An arginine projects from one helix of the bacterial ribonuclease VapC, offering a binder both a charged tip and a long aliphatic stem. Around it lie small hydrophobic residues, a few leucines and, farther off, an aspartate. This surface was the target for a nanobody.

Target sequence: MLVIDASALVLAVVDTTSRGAAVRQQLLSGVAAPHLVDAECGQALRGLVHRGVLPADRAATSLAAARDLVVQRYPVAPLQSRAWELRDNLSFYNATYVALAEVLDARLLTADRRLATAPGPECPIDLA

Starting nanobody: EVQLVESGGGLVQAGGSLRLSCVASGITIKNKLMAWYRQPPGNERDWVATILADLTEYADSVKGRFTVSRDNAKNTLYLQMNSLEPEDTATYYCWDRRHRIWGQGTLVTVSS

Predicted complex (target, then binder):
């Protein structure tokens, strides 16, 4: 199973280029995420609407699609200790995704280049 | 209970067309990731097409010839297959990724 963060999940539901298509292909095998992914995805889509990049009705459709794509969600509280250890190199949000991928012995898929190259993670990280 | 039922398969000559249907019950397919797979005789299931909302992808072997779509009002997934070739002979399955549910399949035979 693959762990996905909000940046890659947003690509999967909005990007019409080959980049988005590649992400969607990877999601056929199933994806997991912490529960916070839903709030982060919603915030990112809201931002796209406010900037005029995406019409509100399309963003609502994308949000529903993103909700369905994540097969299994995990609570954040058990991940806090490891996320705290990573705090010097990663935002706490990013560290939470890394902590989940480490616990599950899974790969992390992200569109965030800084996360993909950061020192500290002990899981494989794929850049979308 | 979630159930997917495929139909529309049959015997068709090379160059012909068929439209497959997959009627879903127990779930609403709107905005969900749905897929078509096919299993050629004696072989494993191969991915054919994916639809997520209005985003579609196709295997290279069918791109340009097959079109996946859905009718939300009928809760039905479609696969339009044009320019059929003998290599397209297979049992075709629709698939709901969220619940990991397959339909029973519909056989398509393409004669040369």
């Amino acid at each position: 199973m693959l762990v996905i963060d909000a940046s890659a999940l947003v690509l999967a539901v909005v990007d019409t280029t080959s980049r988005g298509a590649a992400v969607r292909q990877q999601l056929l095998s199933g994806v997991a995420a912490p529960h916070l992914v839903d709030a982060e995805c919603g915030q990112a889509l809201r931002g796209l609407v406010h900037r005029g990049v995406l019409p509100a009705d399309r963003a609502a459709t994308s949000l529903a699609a993103a909700r369905d794509l994540v097969v299994q969600r995990y609570p954040v509280a058990p991940l806090q200790s490891r996320a705290w250890e990573l705090r010097d190199n990663l935002s706490f949000y990013n560290a939470t995704y890394v902590a989940l991928a480490e616990v599950l012995d899974a790969r992390l898929l992200t569109a965030d280049r800084r996360l993909a190259t950061a020192p500290g993670p002990e899981c494989p990280i794929d850049l979308a | 209970e979630v159930q997917l039922v495929e139909s529309g398969g049959g015997l068709v000559q090379a160059g012909g067309s068929l439209r497959l249907s997959c009627v879903a019950s127990g779930i609403t397919i709107k905005n969900k990731l749905m897929a078509w797979y096919r299993q050629p005789p004696g072989n494993e299931r191969d991915w054919v097409a994916t639809i997520l909302a209005d985003l579609t992808e196709y295997a290279d072997s069918v791109k340009g010839r097959f079109t996946v779509s859905r009718d939300n009002a009928k809760n039905t997934l479609y696969l339009q297959m044009n320019s059929l070739e003998p290599e397209d002979t297979a049992t075709y399955y629709c698939w709901d990724r969220r619940h990991r549910i397959w339909g029973q399949g519909t056989l398509v035979t393409v004669s040369s």

Every structure here was modelled, and every verdict on binding came from a computed assessment of the interface, not from experiment. Numbering is sequential along each chain, with no antibody scheme.

In the starting design, our first baseline, CDR2 lay over target R24, CDR1 and CDR3 met target D68 and L69, and the nanobody's framework W47 rested on target Q25.

L33Q/L55R was a much poorer predicted binder. Nanobody L33 had packed on target L28 and L69, and L55 on target V13 and R24, whereas the variant found no reliable pose. Both mutations put polar groups on greasy surfaces, and one brought a positive charge near R24, so either could have been responsible.

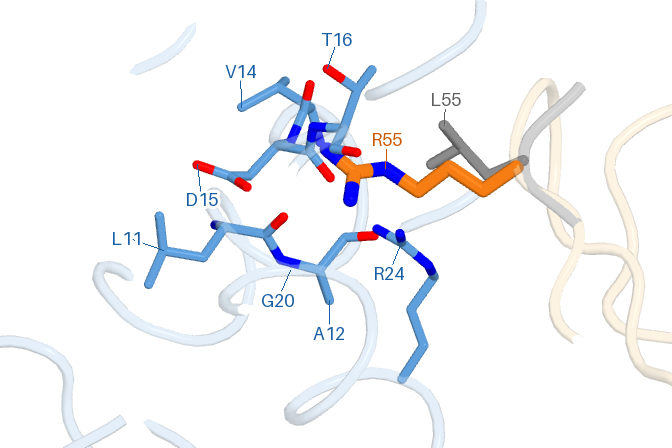
L55R near target A12, T16 and R24, laid onto the baseline pose, with the old side chain gray, the new one orange and target residues blue. Dashes in these pictures mark polar contacts in a single prediction; the text follows the consensus of the predictions, so the two can differ.

E57R was predicted to destabilize the complex severely. The glutamate had lain against target A21 and R24 and formed a salt bridge with the latter. No dependable arrangement emerged with arginine, presumably because attraction had become repulsion.

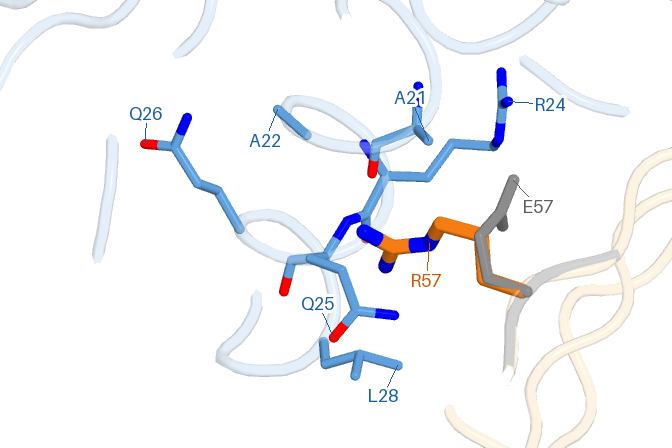
E57R on the baseline pose, with target A21, R24 and Q25.

With A53H/E57Y, predicted affinity was far lower. Nanobody A53 had only grazed target T61, while E57 had paired with target R24. The new complex could not be placed with confidence. Losing the salt bridge was a plausible cause, though the histidine may have contributed.

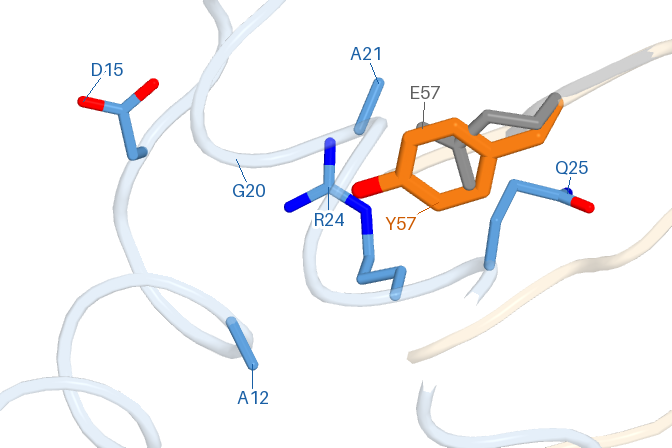
E57Y on the baseline pose, beside target A21 and R24.

The modelled interface deteriorated sharply with L52E/R98I. Nanobody L52 had nestled among target R24, A65 and L69. R98 had leaned on target D68 and hydrogen-bonded to the V70 backbone, close to the like-charged R73. With no trustworthy pose, I could not separate a carboxylate in a hydrophobic niche from the loss of those polar contacts.

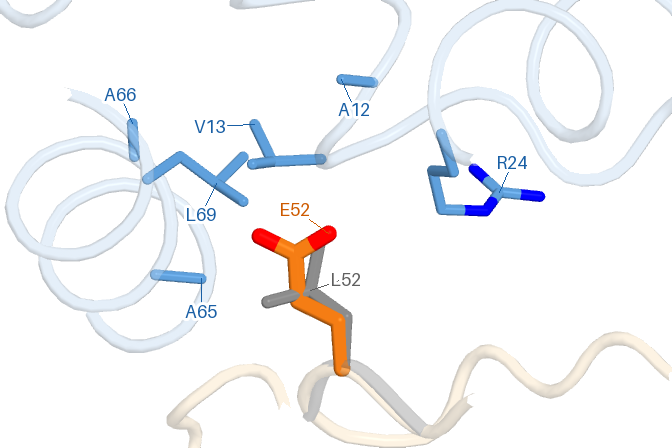
L52E on the baseline pose, among target R24, A65 and L69.

L52D alone gave a far poorer predicted binder, again without a settled pose. Although target R24 was close by, the leucine's other partners were nonpolar. Aspartate probably paid a desolvation cost there that the arginine could not repay.

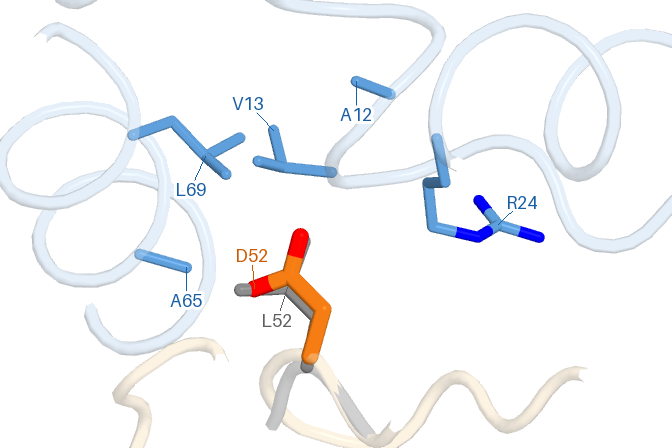
L52D on the baseline pose, facing target V13, R24 and L69.

L52F/L55Q was predicted to destabilize the complex greatly. Both leucines had packed against target R24, and the model offered no convincing placement for their replacements. Phenylalanine kept the hydrophobicity but changed the shape, while glutamine brought an amide toward target V13. Either might have mattered.

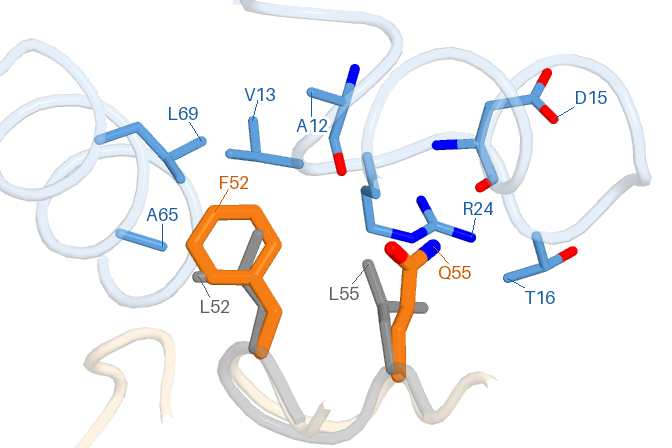
L52F/L55Q on the baseline pose, with target V13, R24 and L69.

For L55V, too, predicted affinity was much lower, and the binding mode was uncertain. Valine is shorter than leucine and branches nearer the backbone, so it may have failed to span target V13 and R24. Hydrophobicity alone did not seem enough here.

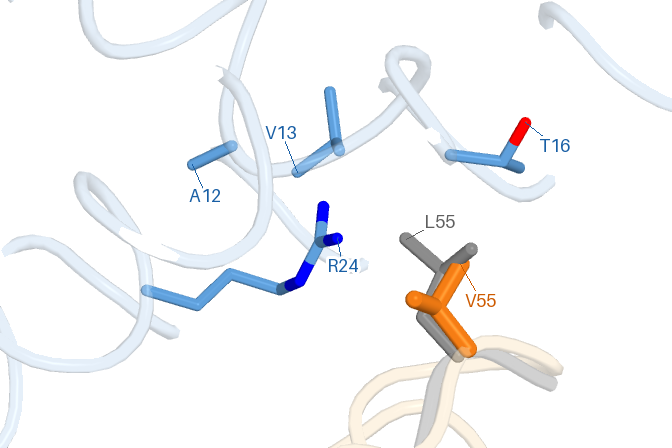
L55V with target V13, T16 and R24.

N31P/R98G made a poorer predicted binder. Proline packed on target A64, A65 and D68, where asparagine had only brushed the helix. Glycine, however, kept no stable contact in place of the arginine's hold on target D68 and V70. That loss may have outweighed the new packing, or proline may have strained CDR1.

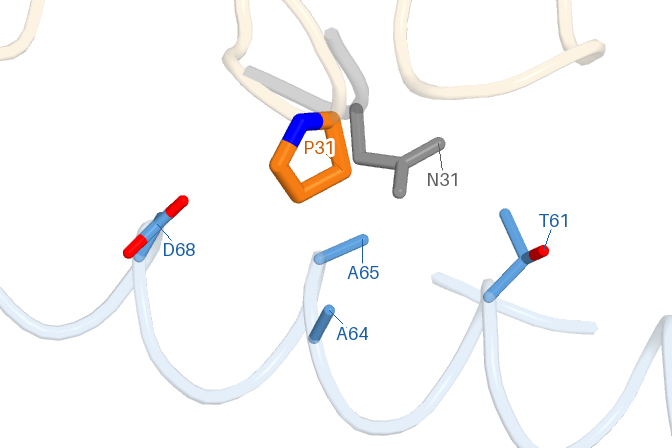
N31P beside target A64, A65 and D68.

The modelled interface improved with K32L/R98K, which became the baseline. Nanobody L32 still packed on target D68, but the salt bridge passed from position 32 to K98, and the close approach to target R73 was no longer seen. Nanobody L33 gained target L27, L52 exchanged target L69 for V13, and L55 reached target T16. Hydrogen bonds to the target backbone at D68, L69 and V70 disappeared. The relocated charge pair and extra packing probably compensated, though neither mutation was tested alone.

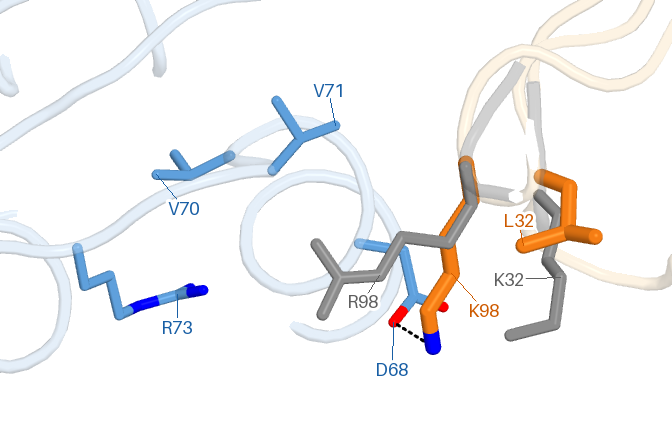
K32L/R98K with target D68, V70 and R73.

L33I/L55Y left predicted affinity far lower. Nanobody L33 had contacted target L27, L28 and L69, and L55 had covered target V13, T16 and R24. No credible pose remained. A shifted branch point or a bulky ring could each have spoiled a fit that suited leucine.

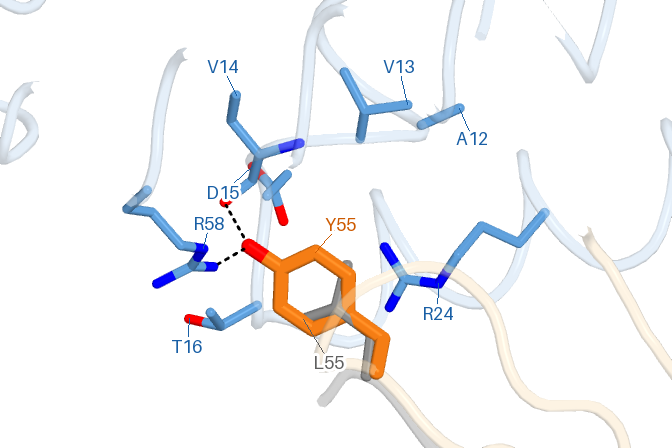
L55Y near target V13, T16 and R24.

A53L was predicted to stabilize the complex substantially and was carried forward. Alanine had scarcely reached target T61, whereas leucine packed on target A65. As the only mutation, it earned the credit, most likely by filling empty space against the helix with nonpolar surface.

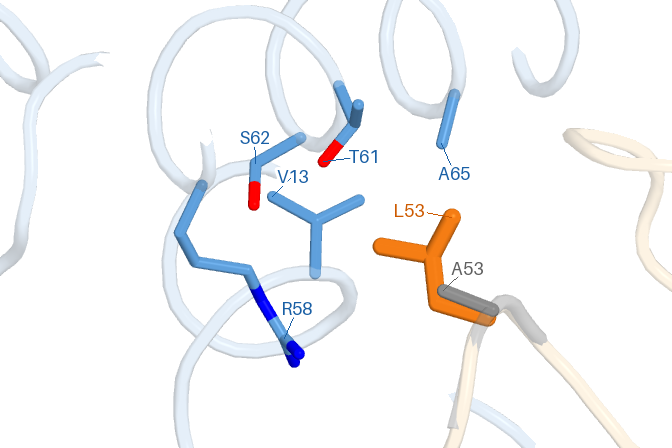
A53L beside target T61, S62 and A65.

N31L/R97L was a better predicted binder still, and became the baseline. Leucine at 31 kept the asparagine's contacts with target A64 and A65. At 97, arginine had lain on target L28 and G30, while leucine engaged target L27, L28, L69 and V71. Nanobody L52 lost target V13. The hydrophobic cluster around 97 seemed the likelier source of the gain, but the two mutations were not separated.

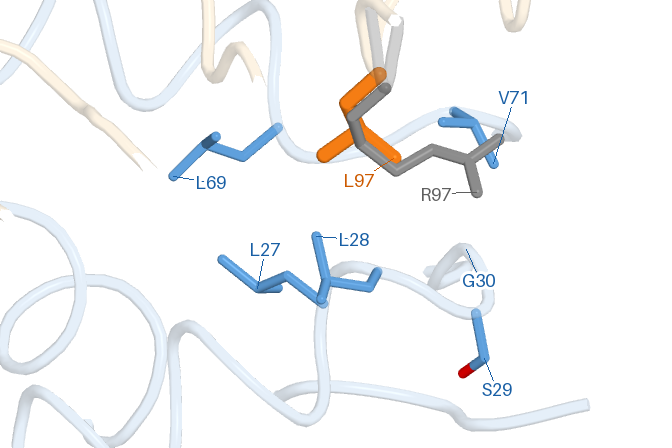
R97L among target L27, L28, L69 and V71.

With L52W, the modelled interface deteriorated. Tryptophan retained target R24 and L69 and added A12, V13 and A65. Meanwhile nanobody L33 and L97 both lost target L27, and L97 also lost V71. I suspect the large ring improved its own packing by levering its neighbors away.

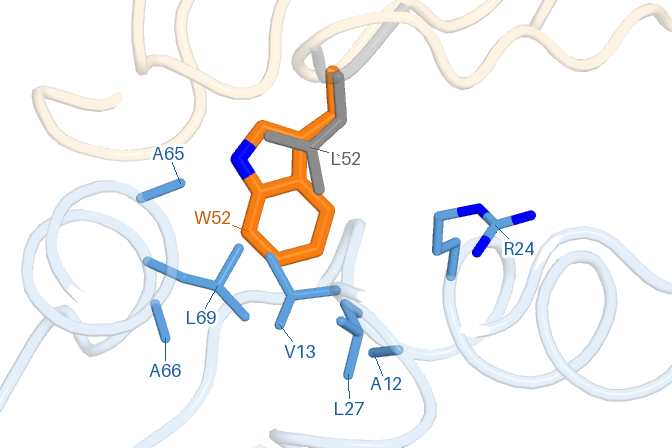
L52W amid target A12, V13, R24, A65 and L69.

Predicted affinity was lower for L31S/R100K. Serine kept target A64 and hydrogen-bonded to D68, but gave up A65. Position 100 stayed peripheral, skimming target V71 instead of L28, S29 and G30. Nanobody L33 lost target L27, and L97 lost L69 and V71, so the new hydrogen bond apparently did not offset the looser packing.

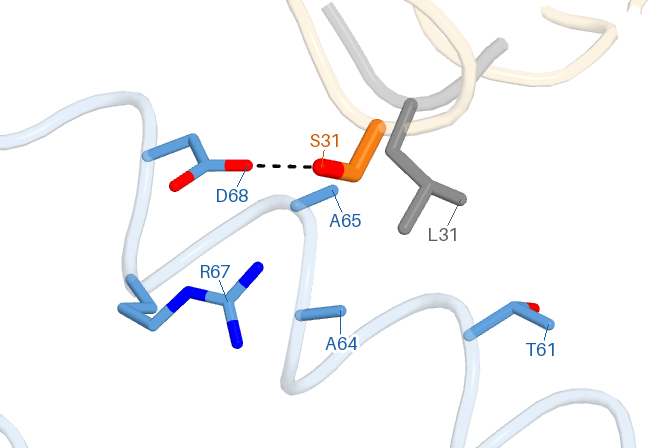
L31S near target A64, A65 and D68.

L31P/L53Y was predicted to destabilize the complex markedly. Tyrosine preserved the contacts with target T61 and A65 and hydrogen-bonded to the V13 backbone, but proline made only glancing contact where leucine had packed on A64 and A65. Nanobody L33 moved from target L27 toward R24 and L28, L52 lost target L69, and L55 lost target V13. Either mutation could have driven this rearrangement.

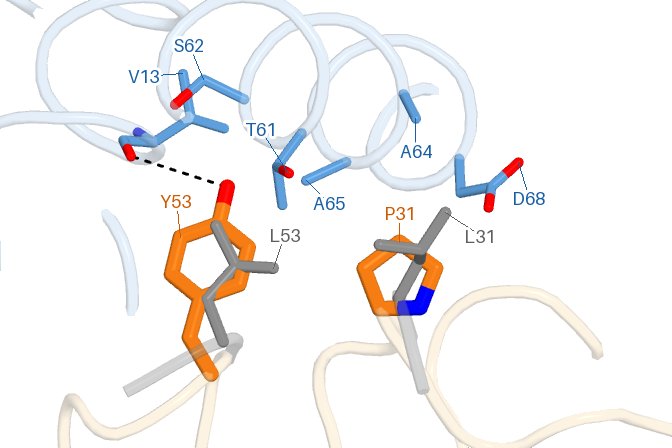
L31P/L53Y with target V13, T61, A64 and A65.

The modelled interface deteriorated greatly with L32F/L52Q. Phenylalanine packed on target D68 as leucine had, while glutamine kept target L69 but released R24. In CDR3, W95 lost target L28 and L97 lost target L69. The damage was consistent with position 52 disfavoring polar groups, although the phenylalanine could not be excluded.

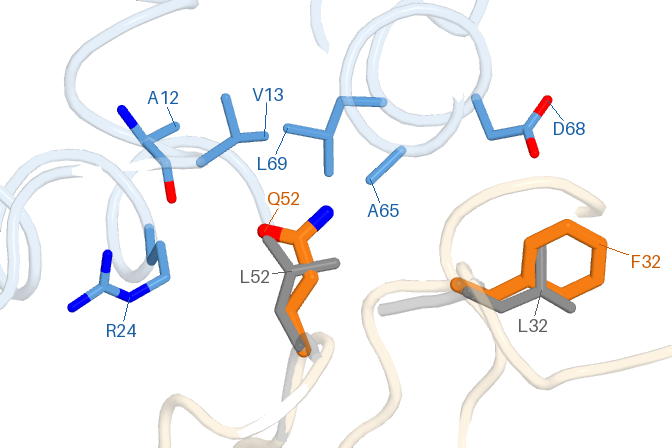
L32F/L52Q beside target R24, D68 and L69.

D54Q/E57Y was a much poorer predicted binder. Nanobody D54 had formed a salt bridge with target R58, which glutamine hardly touched. Tyrosine at 57 kept target A21 but lost both the packing and the salt bridge with R24. A new hydrogen bond from nanobody R100 to the target S29 backbone was probably little compensation for the missing charge pairs.

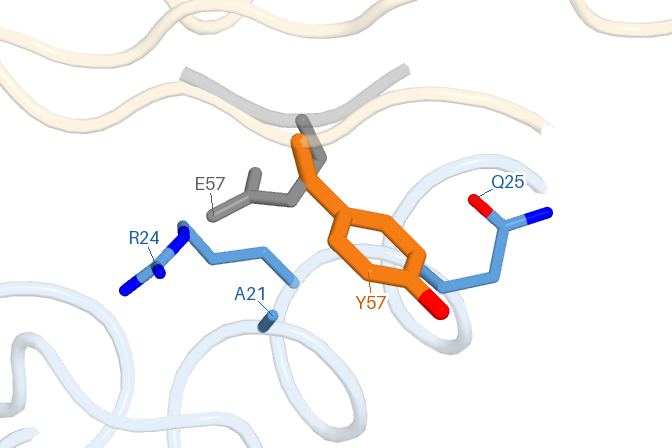
E57Y with target A21, R24 and Q25.

The best design overall carried N31L/K32L/A53L/R97L/R98K. It was a far better predicted binder than the starting nanobody, with a confidently modelled interface.

Final nanobody: EVQLVESGGGLVQAGGSLRLSCVASGITIKLLLMAWYRQPPGNERDWVATILLDLTEYADSVKGRFTVSRDNAKNTLYLQMNSLEPEDTATYYCWDLKHRIWGQGTLVTVSS

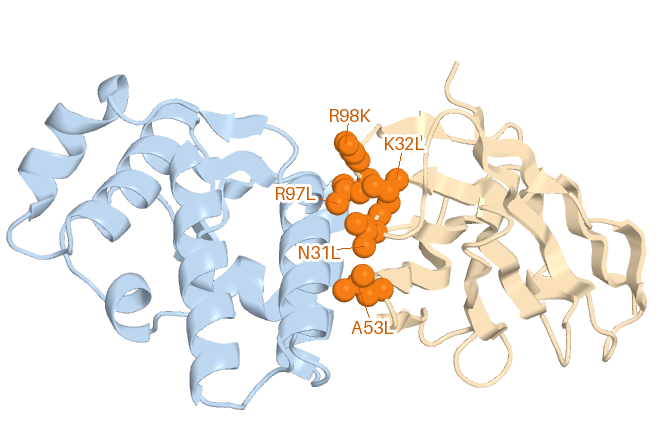
The final complex, with the target pale blue, the nanobody pale orange and side chains that differ from the start as orange spheres.

For this target, the predictions favor a broad aliphatic surface bordered by complementary charges. On the binder, leucines at 52 and 55 cover target R24 and its hydrophobic neighbors, and leucine at 53 fills the space by target T61 and A65, the clearest single gain. Leucines at 33 and 97, supported by W47 and W95, cover the target's L27, L28, L69 and V71 patch, while leucines at 31 and 32 lie along target A64, A65 and D68. At the rim, the models favor binder E57 against target R24, D54 against target R58 and K98 against target D68, though only E57 was probed alone.

They argue against charged, polar or much bulkier side chains at binder position 52, shortening the leucine at 55, and removing or reversing the charge at 57. An added contact or hydrogen bond is not expected to help if it loosens the leucine packing around it.